Mutating a nanobody against ChrR

The target is the transcription negative regulator ChrR from Gammaproteobacteria.

Target sequence: MLEQEALLARHQWEPLAEGVFIATLYASGEEGPRAALLHYLPGARVANHLHRGFEHILILHGSQQDGAVTYGVGDLVIHRPGTGHDILSVEGCIALGIWEKPVQF

Starting nanobody, numbered sequentially along the chain: QLQLVESGGGLVQAGGSMRLSCAASGSISGYIMGWHRQAPGKQRELVAAISSYGTKYDDSVKGRFTISRDNTKNTVYLQMNSLKVEDTAVYYCARAVSFFSDRADYWGQGTQVTVSS

Predicted structure:
């Protein structure tokens, strides 16, 4: 299991929302594929956003809620283009995100 | 200290188009960059924001305005189409702290956009 403190220390985190940070692993231009780590502090949420391409989310630590569904460590979630959601993390989480395209809020 | 310099503002007739540019003195990669505007007698409001993760637009400009950037030139753009008189404001470039807040670390001096009927 990856150490949470080591992951947080090894990456350059940028703000996304209150209590939510993103660390880019790669990005292909402004409209192409990208991957990043997402770090939610306890109680943090990302407001509704539109997926313009496929979104793959792998939970590495903690958990996050997508509507009525809770995803925990090891869960791989795939969201199709044209779908939208908002995410809450009550306990906090770190997730790996892989996107075909940037999202729209 | 990051410096942000806006250009491209001016007078335009309603229905017209205008493109604003914001030149940054340092890297904008890895940050949320945004455009805000302040009309006379109103509070400054977010117009659009962009980062590597995604974009956000105020509802009043969706479908009409497009934010973009060129990280190699450290420049952010705002393409404004179908302009309305109510878009008249001073437009500010900013480095935002969140997609969901009007707070910013750095602000430009602003550029006036005036839309006449």

None of these binders was made or tested; all structures and binding effects are predictions.

1. Q: Binder Lys56 in CDR2 rests against target Phe105, while Phe99 in CDR3 contacts target Leu16 and Phe105 and shares a backbone hydrogen bond with Leu16. Do Lys56Arg and Phe99Leu hurt binding? A: No, they are predicted to help, and this candidate becomes the incumbent, the design to beat. Both new residues keep the old contacts. Leucine may fit the hydrophobic patch more comfortably, but the contacts do not explain the gain, and neither mutation can claim it alone.

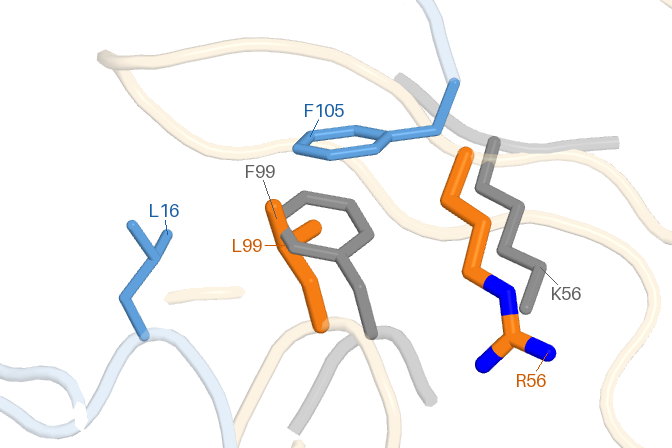
Phe99Leu and Lys56Arg beside target Leu16 and Phe105, with old side chains gray, new ones orange and target residues blue. Dashes in these pictures mark polar contacts in a single prediction; a bond that most other predictions lack is treated as absent in the text.

2. Q: Binder Ser51 in CDR2 grazes target Leu16. In CDR3, Val97 brushes target Pro15, and Phe100 lies against target Ala17, Ala47 and Phe105. Do Ser51Ile, Val97Lys and Phe100Leu push affinity up or down? A: Sharply down, by prediction, so the incumbent stays. No reliable binding arrangement emerges. Added bulk, a new charge and a lost ring arrive together, and their effects cannot be separated.

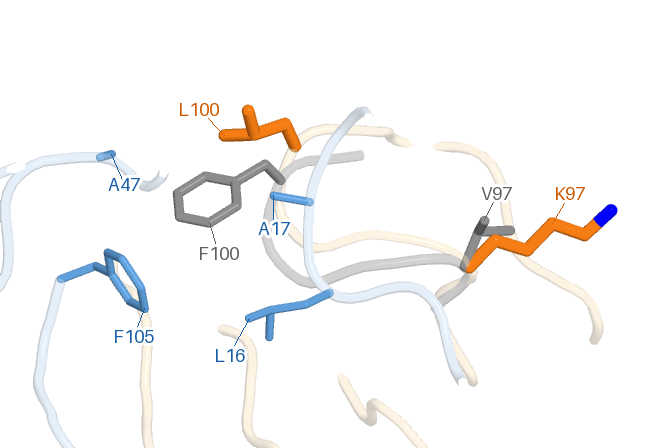
Phe100Leu and Val97Lys overlaid on the earlier pose, near target Leu16, Ala17, Ala47 and Phe105.

3. Q: In CDR3, Ala96 and Asp102 have no lasting target contact, while Leu99 sits on target Leu16 and Phe105. Do the binder mutations Ala96Arg, Leu99Trp and Asp102Asn favour or disfavour binding? A: They strongly disfavour predicted binding and are dropped. The binder's placement becomes uncertain. Tryptophan may be too large for a site that accepts leucine or phenylalanine, though the loop's more positive charge could also matter.

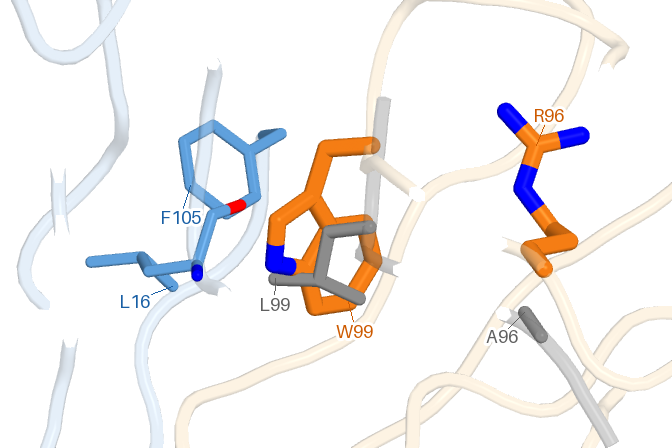
Leu99Trp and Ala96Arg, shown with target Leu16 and Phe105.

4. Q: Binder Ser51 and Val97 only skim target Leu16 and Pro15, respectively. Is there any cause for concern in making just Ser51Ile and Val97Lys? A: Yes, binding is predicted to worsen greatly, and the incumbent stands. The model finds no convincing complex even with binder Phe100 intact. Lightly touching positions may still have little tolerance for bulk or charge in this design.

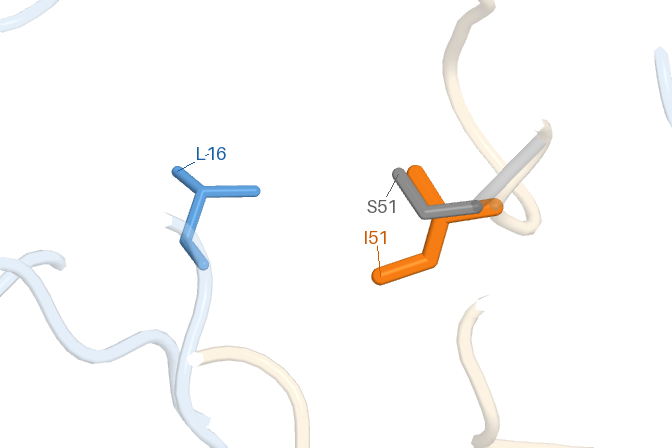
Ser51Ile overlaid on the earlier pose, beside target Leu16.

5. Q: Binder Ser51 lies at the edge of target Leu16, and binder Phe100 covers target Ala17, Ala47 and Phe105. After Ser51Ile and Phe100Leu, does the nanobody bind more or less avidly? A: Far less avidly, the prediction suggests, and the pair is discarded. There are no dependable contacts to inspect. Ser51Ile is common to three large losses, which makes it a suspect in this background, but it has not been tried alone.

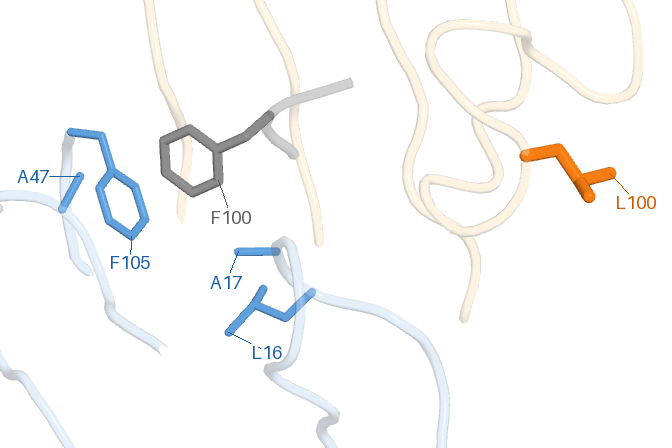
Phe100Leu overlaid on the earlier pose, with target Leu16, Ala17, Ala47 and Phe105.

6. Q: Binder Tyr53 in CDR2 nestles among target Leu16, Ile22, Trp99, Val103 and Phe105, and its backbone bonds to that of Val103. Binder Val97 and Phe100 lie by target Pro15 and Ala17, respectively. How would you describe the impact of Tyr53Ile, Val97Lys and Phe100Leu? A: Most likely negative: predicted binding falls, and the incumbent remains. The complex is poorly defined. Isoleucine may be unable to cover the broad surface that tyrosine does, although the other mutations could share the blame.

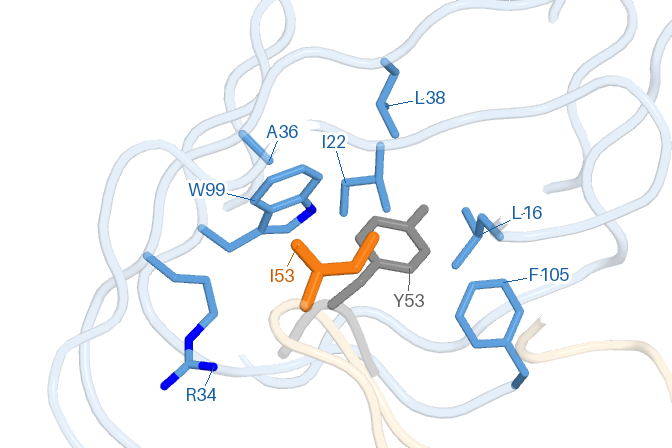
Tyr53Ile among target Leu16, Ile22, Arg34, Trp99 and Phe105.

7. Q: Binder Ser51 just reaches target Leu16, while the ring of binder Phe100 meets target Ala17, Ala47 and Phe105. Do Ser51Gly and Phe100Ile hurt binding? A: Yes, predicted binding suffers badly, and neither is kept. No clear docking position is found. Glycine could loosen CDR2, and isoleucine, which branches close to the backbone, could fit poorly in CDR3.

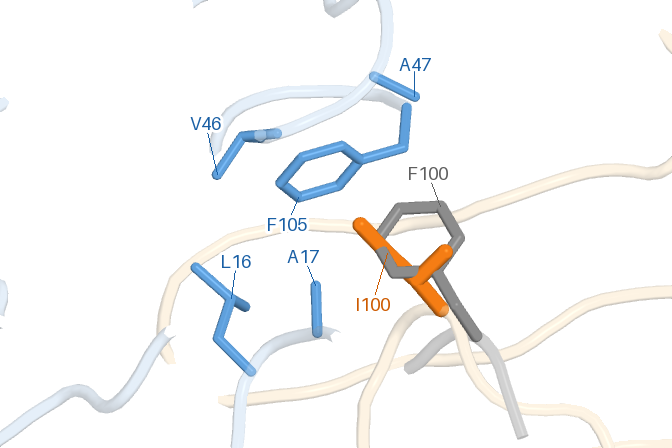
Phe100Ile near target Leu16, Ala17, Val46, Ala47 and Phe105.

8. Q: Binder Ser52 in CDR2 hydrogen-bonds to target Thr24 and, through its backbone, to Arg34. Binder Leu99 contacts target Leu16 and Phe105. In your opinion, which way do Ser52Leu and Leu99Asn move affinity? A: Steeply down in the model, leaving the incumbent in place. The new contacts are uncertain, but both mutations plausibly mismatch their surroundings. Leucine cannot replace a hydroxyl's hydrogen bond, and asparagine brings a polar amide to a greasy patch.

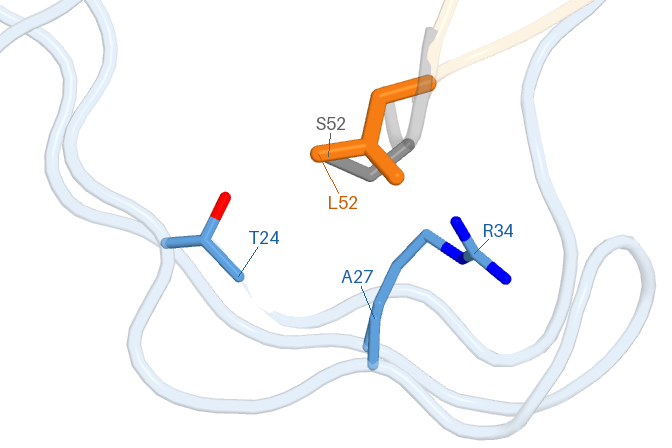
Ser52Leu beside target Thr24, Ala27 and Arg34.

9. Q: Binder Ile50 in CDR2 lightly touches target Glu30, and binder Leu99 leans on target Leu16 and Phe105. Comment on whether Ile50Lys and Leu99Gly favour binding. A: They heavily disfavour computed binding and are set aside. Lysine might in principle pair with the glutamate, but no trustworthy structure supports that. Glycine removes the side chain at 99, probably sacrificing hydrophobic contact and making the loop floppier.

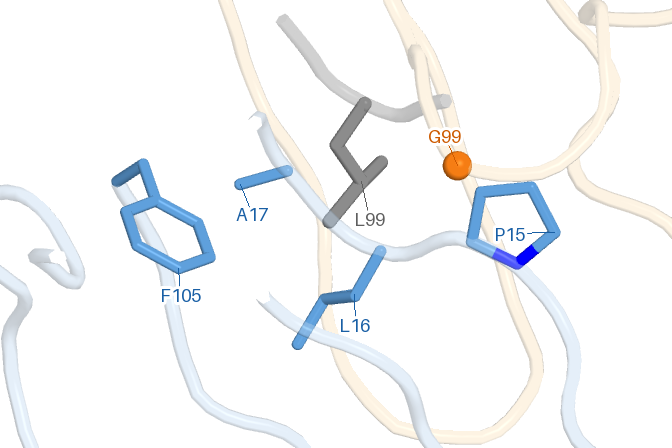
Leu99Gly overlaid on the earlier pose, with target Pro15, Leu16, Ala17 and Phe105.

10. Q: In CDR2, Gly54 grazes target Pro102 and Val103, and Tyr57 rests on target Gln104. Should I worry about Gly54Trp and Tyr57Asn, or not? A: Yes, a large loss of binding is predicted, so the incumbent holds. The binder cannot be placed reliably. Tryptophan may crowd the target or distort a turn that needs glycine, while asparagine offers less packing surface than tyrosine.

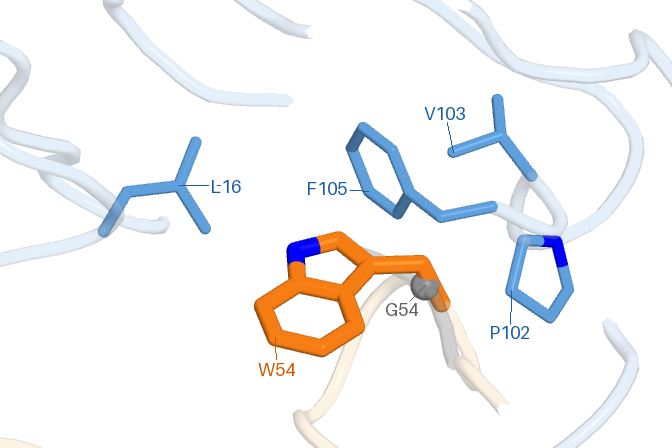
Gly54Trp overlaid on the earlier pose, near target Leu16, Pro102, Val103 and Phe105.

11. Q: Binder Ile50 skims target Glu30, and binder Tyr53 occupies the patch around target Ile22 and Trp99. After Ile50Trp and Tyr53Trp, is binding more or less avid? A: Much less avid, by prediction, and both mutations are rejected. No credible binding mode appears. Two large indole rings may overfill this part of the interface, and keeping position 53 aromatic is not enough in this combination.

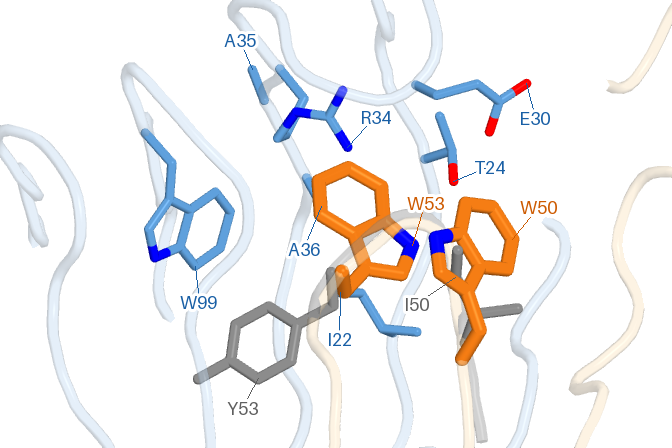
Tyr53Trp and Ile50Trp with target Ile22, Thr24, Glu30, Arg34 and Trp99.

12. Q: Binder Ile32 in CDR1 brushes target Pro15, and binder Phe100 contacts target Ala17, Ala47 and Phe105. What is the impact of Ile32Ala and Phe100Leu on binding? A: Positive, according to the prediction, and this candidate becomes the incumbent. Ala32 has no persistent target contact. Leu100 gives up Ala47, keeps Ala17 and Phe105, and adds a backbone-to-backbone hydrogen bond with target Leu16. Binder Ser98 also gains a hydrogen bond to the Leu16 backbone. The smaller side chains may let CDR3 settle closer to this target strand, though neither earns separate credit. The earlier losses involving Phe100Leu evidently did not rule it out.

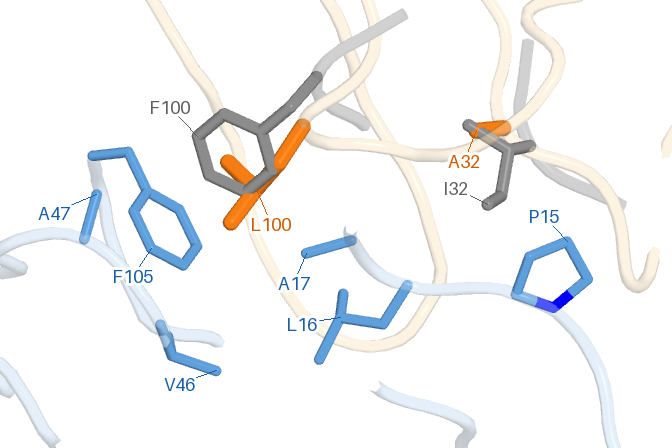
Phe100Leu and Ile32Ala near target Pro15, Leu16, Ala17, Ala47 and Phe105.

13. Q: In this incumbent, Ser51 in CDR2 and Ala96 and Arg103 in CDR3 all lack lasting target contacts. Do Ser51Ile, Ala96Leu and Arg103Glu hurt binding? A: No, they are predicted to help, and all three enter the incumbent. The binder shifts, and Ile51 lies against target Glu14, while Leu96 and Glu103 still make no stable contact. Binder Ser29 gains a hydrogen bond to target Gln12. Binder Ser52 trades its bond to target Arg34 for side-chain and backbone bonds to Glu14. Binder Tyr53 loses its packing against target Leu16 and its backbone pairing with target Val103. The new bonds may outweigh these losses. Perhaps the earlier trimming of binder residue 32 makes room for Ile51, but the accompanying mutations could equally be responsible.

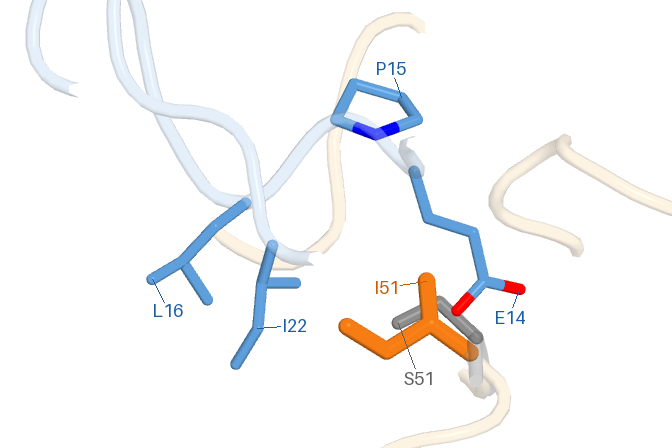
Ser51Ile with the two binders overlaid, beside target Glu14, Pro15, Leu16 and Ile22.

14. Q: Binder Ala32 now just touches target Pro15. Binder Leu100 contacts target Leu16, Ala17 and Phe105 and pairs with the Leu16 backbone. Would you expect Ala32Val and Leu100Tyr to raise or lower affinity? A: They lower predicted affinity greatly and are not retained. The bound arrangement is unresolved. Both restore bulk where it had been trimmed, which may push CDR3 away from the target strand.

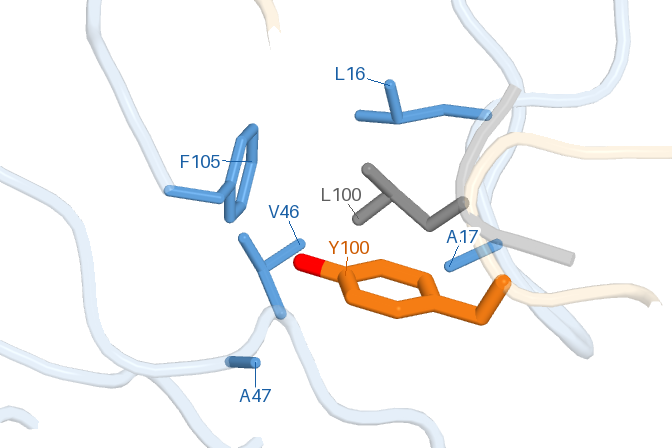
Leu100Tyr near target Leu16, Ala17, Val46, Ala47 and Phe105.

15. Q: Binder Ala32 and Gly54 make glancing contact with target Pro15 and Arg34, respectively. Do Ala32Glu and Gly54Trp favour or disfavour binding? A: They strongly disfavour it in the model, so the incumbent is unchanged. No dependable complex is obtained. A charge near proline may be poorly accommodated, and a second loss with Gly54Trp suggests that position 54 needs to stay small, although neither candidate isolates it.

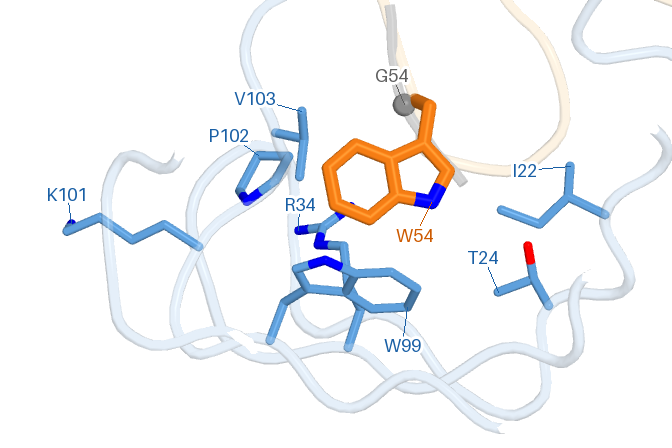
Gly54Trp overlaid on the earlier pose, among target Ile22, Arg34, Trp99, Pro102 and Val103.

16. Q: Binder Ser52 hydrogen-bonds to target Glu14, and binder Ser98 lies along target Pro15, Leu16 and Ala17. Binder Leu99 pairs with the backbones of Pro15 and Leu16 and packs against target Leu16 and Phe105. Need I be concerned about Ser52His, Ser98Leu and Leu99Val? A: Yes, binding is predicted to be far weaker, and the incumbent stays. The model settles on no clear placement. Larger residues may not fit where the serines sit, and valine may fall short of the surface that leucine reaches.

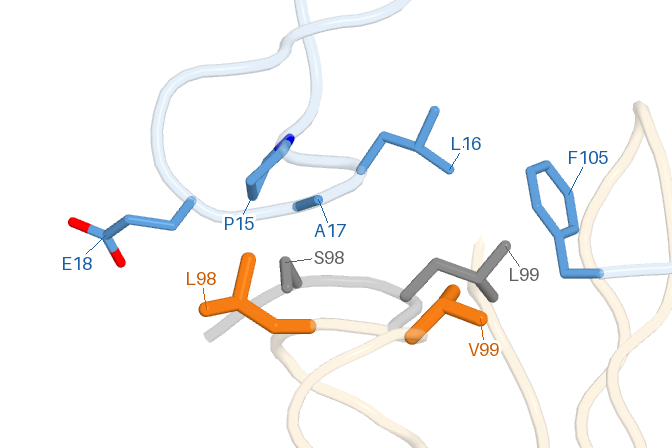
Ser98Leu and Leu99Val with target Pro15, Leu16, Ala17, Glu18 and Phe105.

The best design is candidate 13, which is predicted to bind far better than the starting nanobody. It carries Ile32Ala, Ser51Ile, Lys56Arg, Ala96Leu, Phe99Leu, Phe100Leu and Arg103Glu.

Final sequence: QLQLVESGGGLVQAGGSMRLSCAASGSISGYAMGWHRQAPGKQRELVAAIISYGTRYDDSVKGRFTISRDNTKNTVYLQMNSLKVEDTAVYYCARLVSLLSDEADYWGQGTQVTVSS

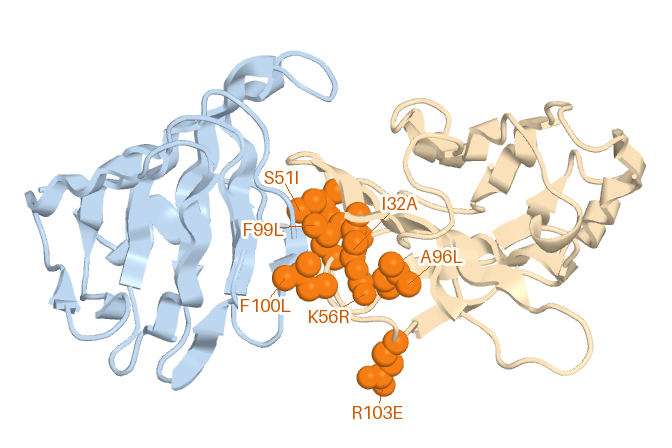
The final complex, with the target pale blue, the binder pale orange and the side chains that differ from the start as orange spheres.

Against ChrR, the predictions favour a CDR3 that lies closely along target Pro15, Leu16 and Ala17 and hydrogen-bonds to that strand's backbone. A small serine suits binder position 98, and leucines at 99 and 100 cover target Leu16 and Phe105. In CDR2, they favour Tyr53, which packs among target Ile22, Arg34, Trp99 and Pro102 and hydrogen-bonds to target Thr24, Arg34 and Val103. Small polar side chains at binder positions 29 and 52 bond to target Gln12 and Glu14. Binder Ile51 also meets Glu14, but is favoured only in the company of the other final mutations.

The predictions also favour keeping binder positions 32 and 54 small. They argue against tryptophan in the CDR2 positions tried, larger replacements for Ser52 or Ser98, a polar, shortened or oversized residue at 99, and tyrosine or isoleucine at 100. Every candidate combines mutations, so these preferences are inferences that may change with the surrounding sequence.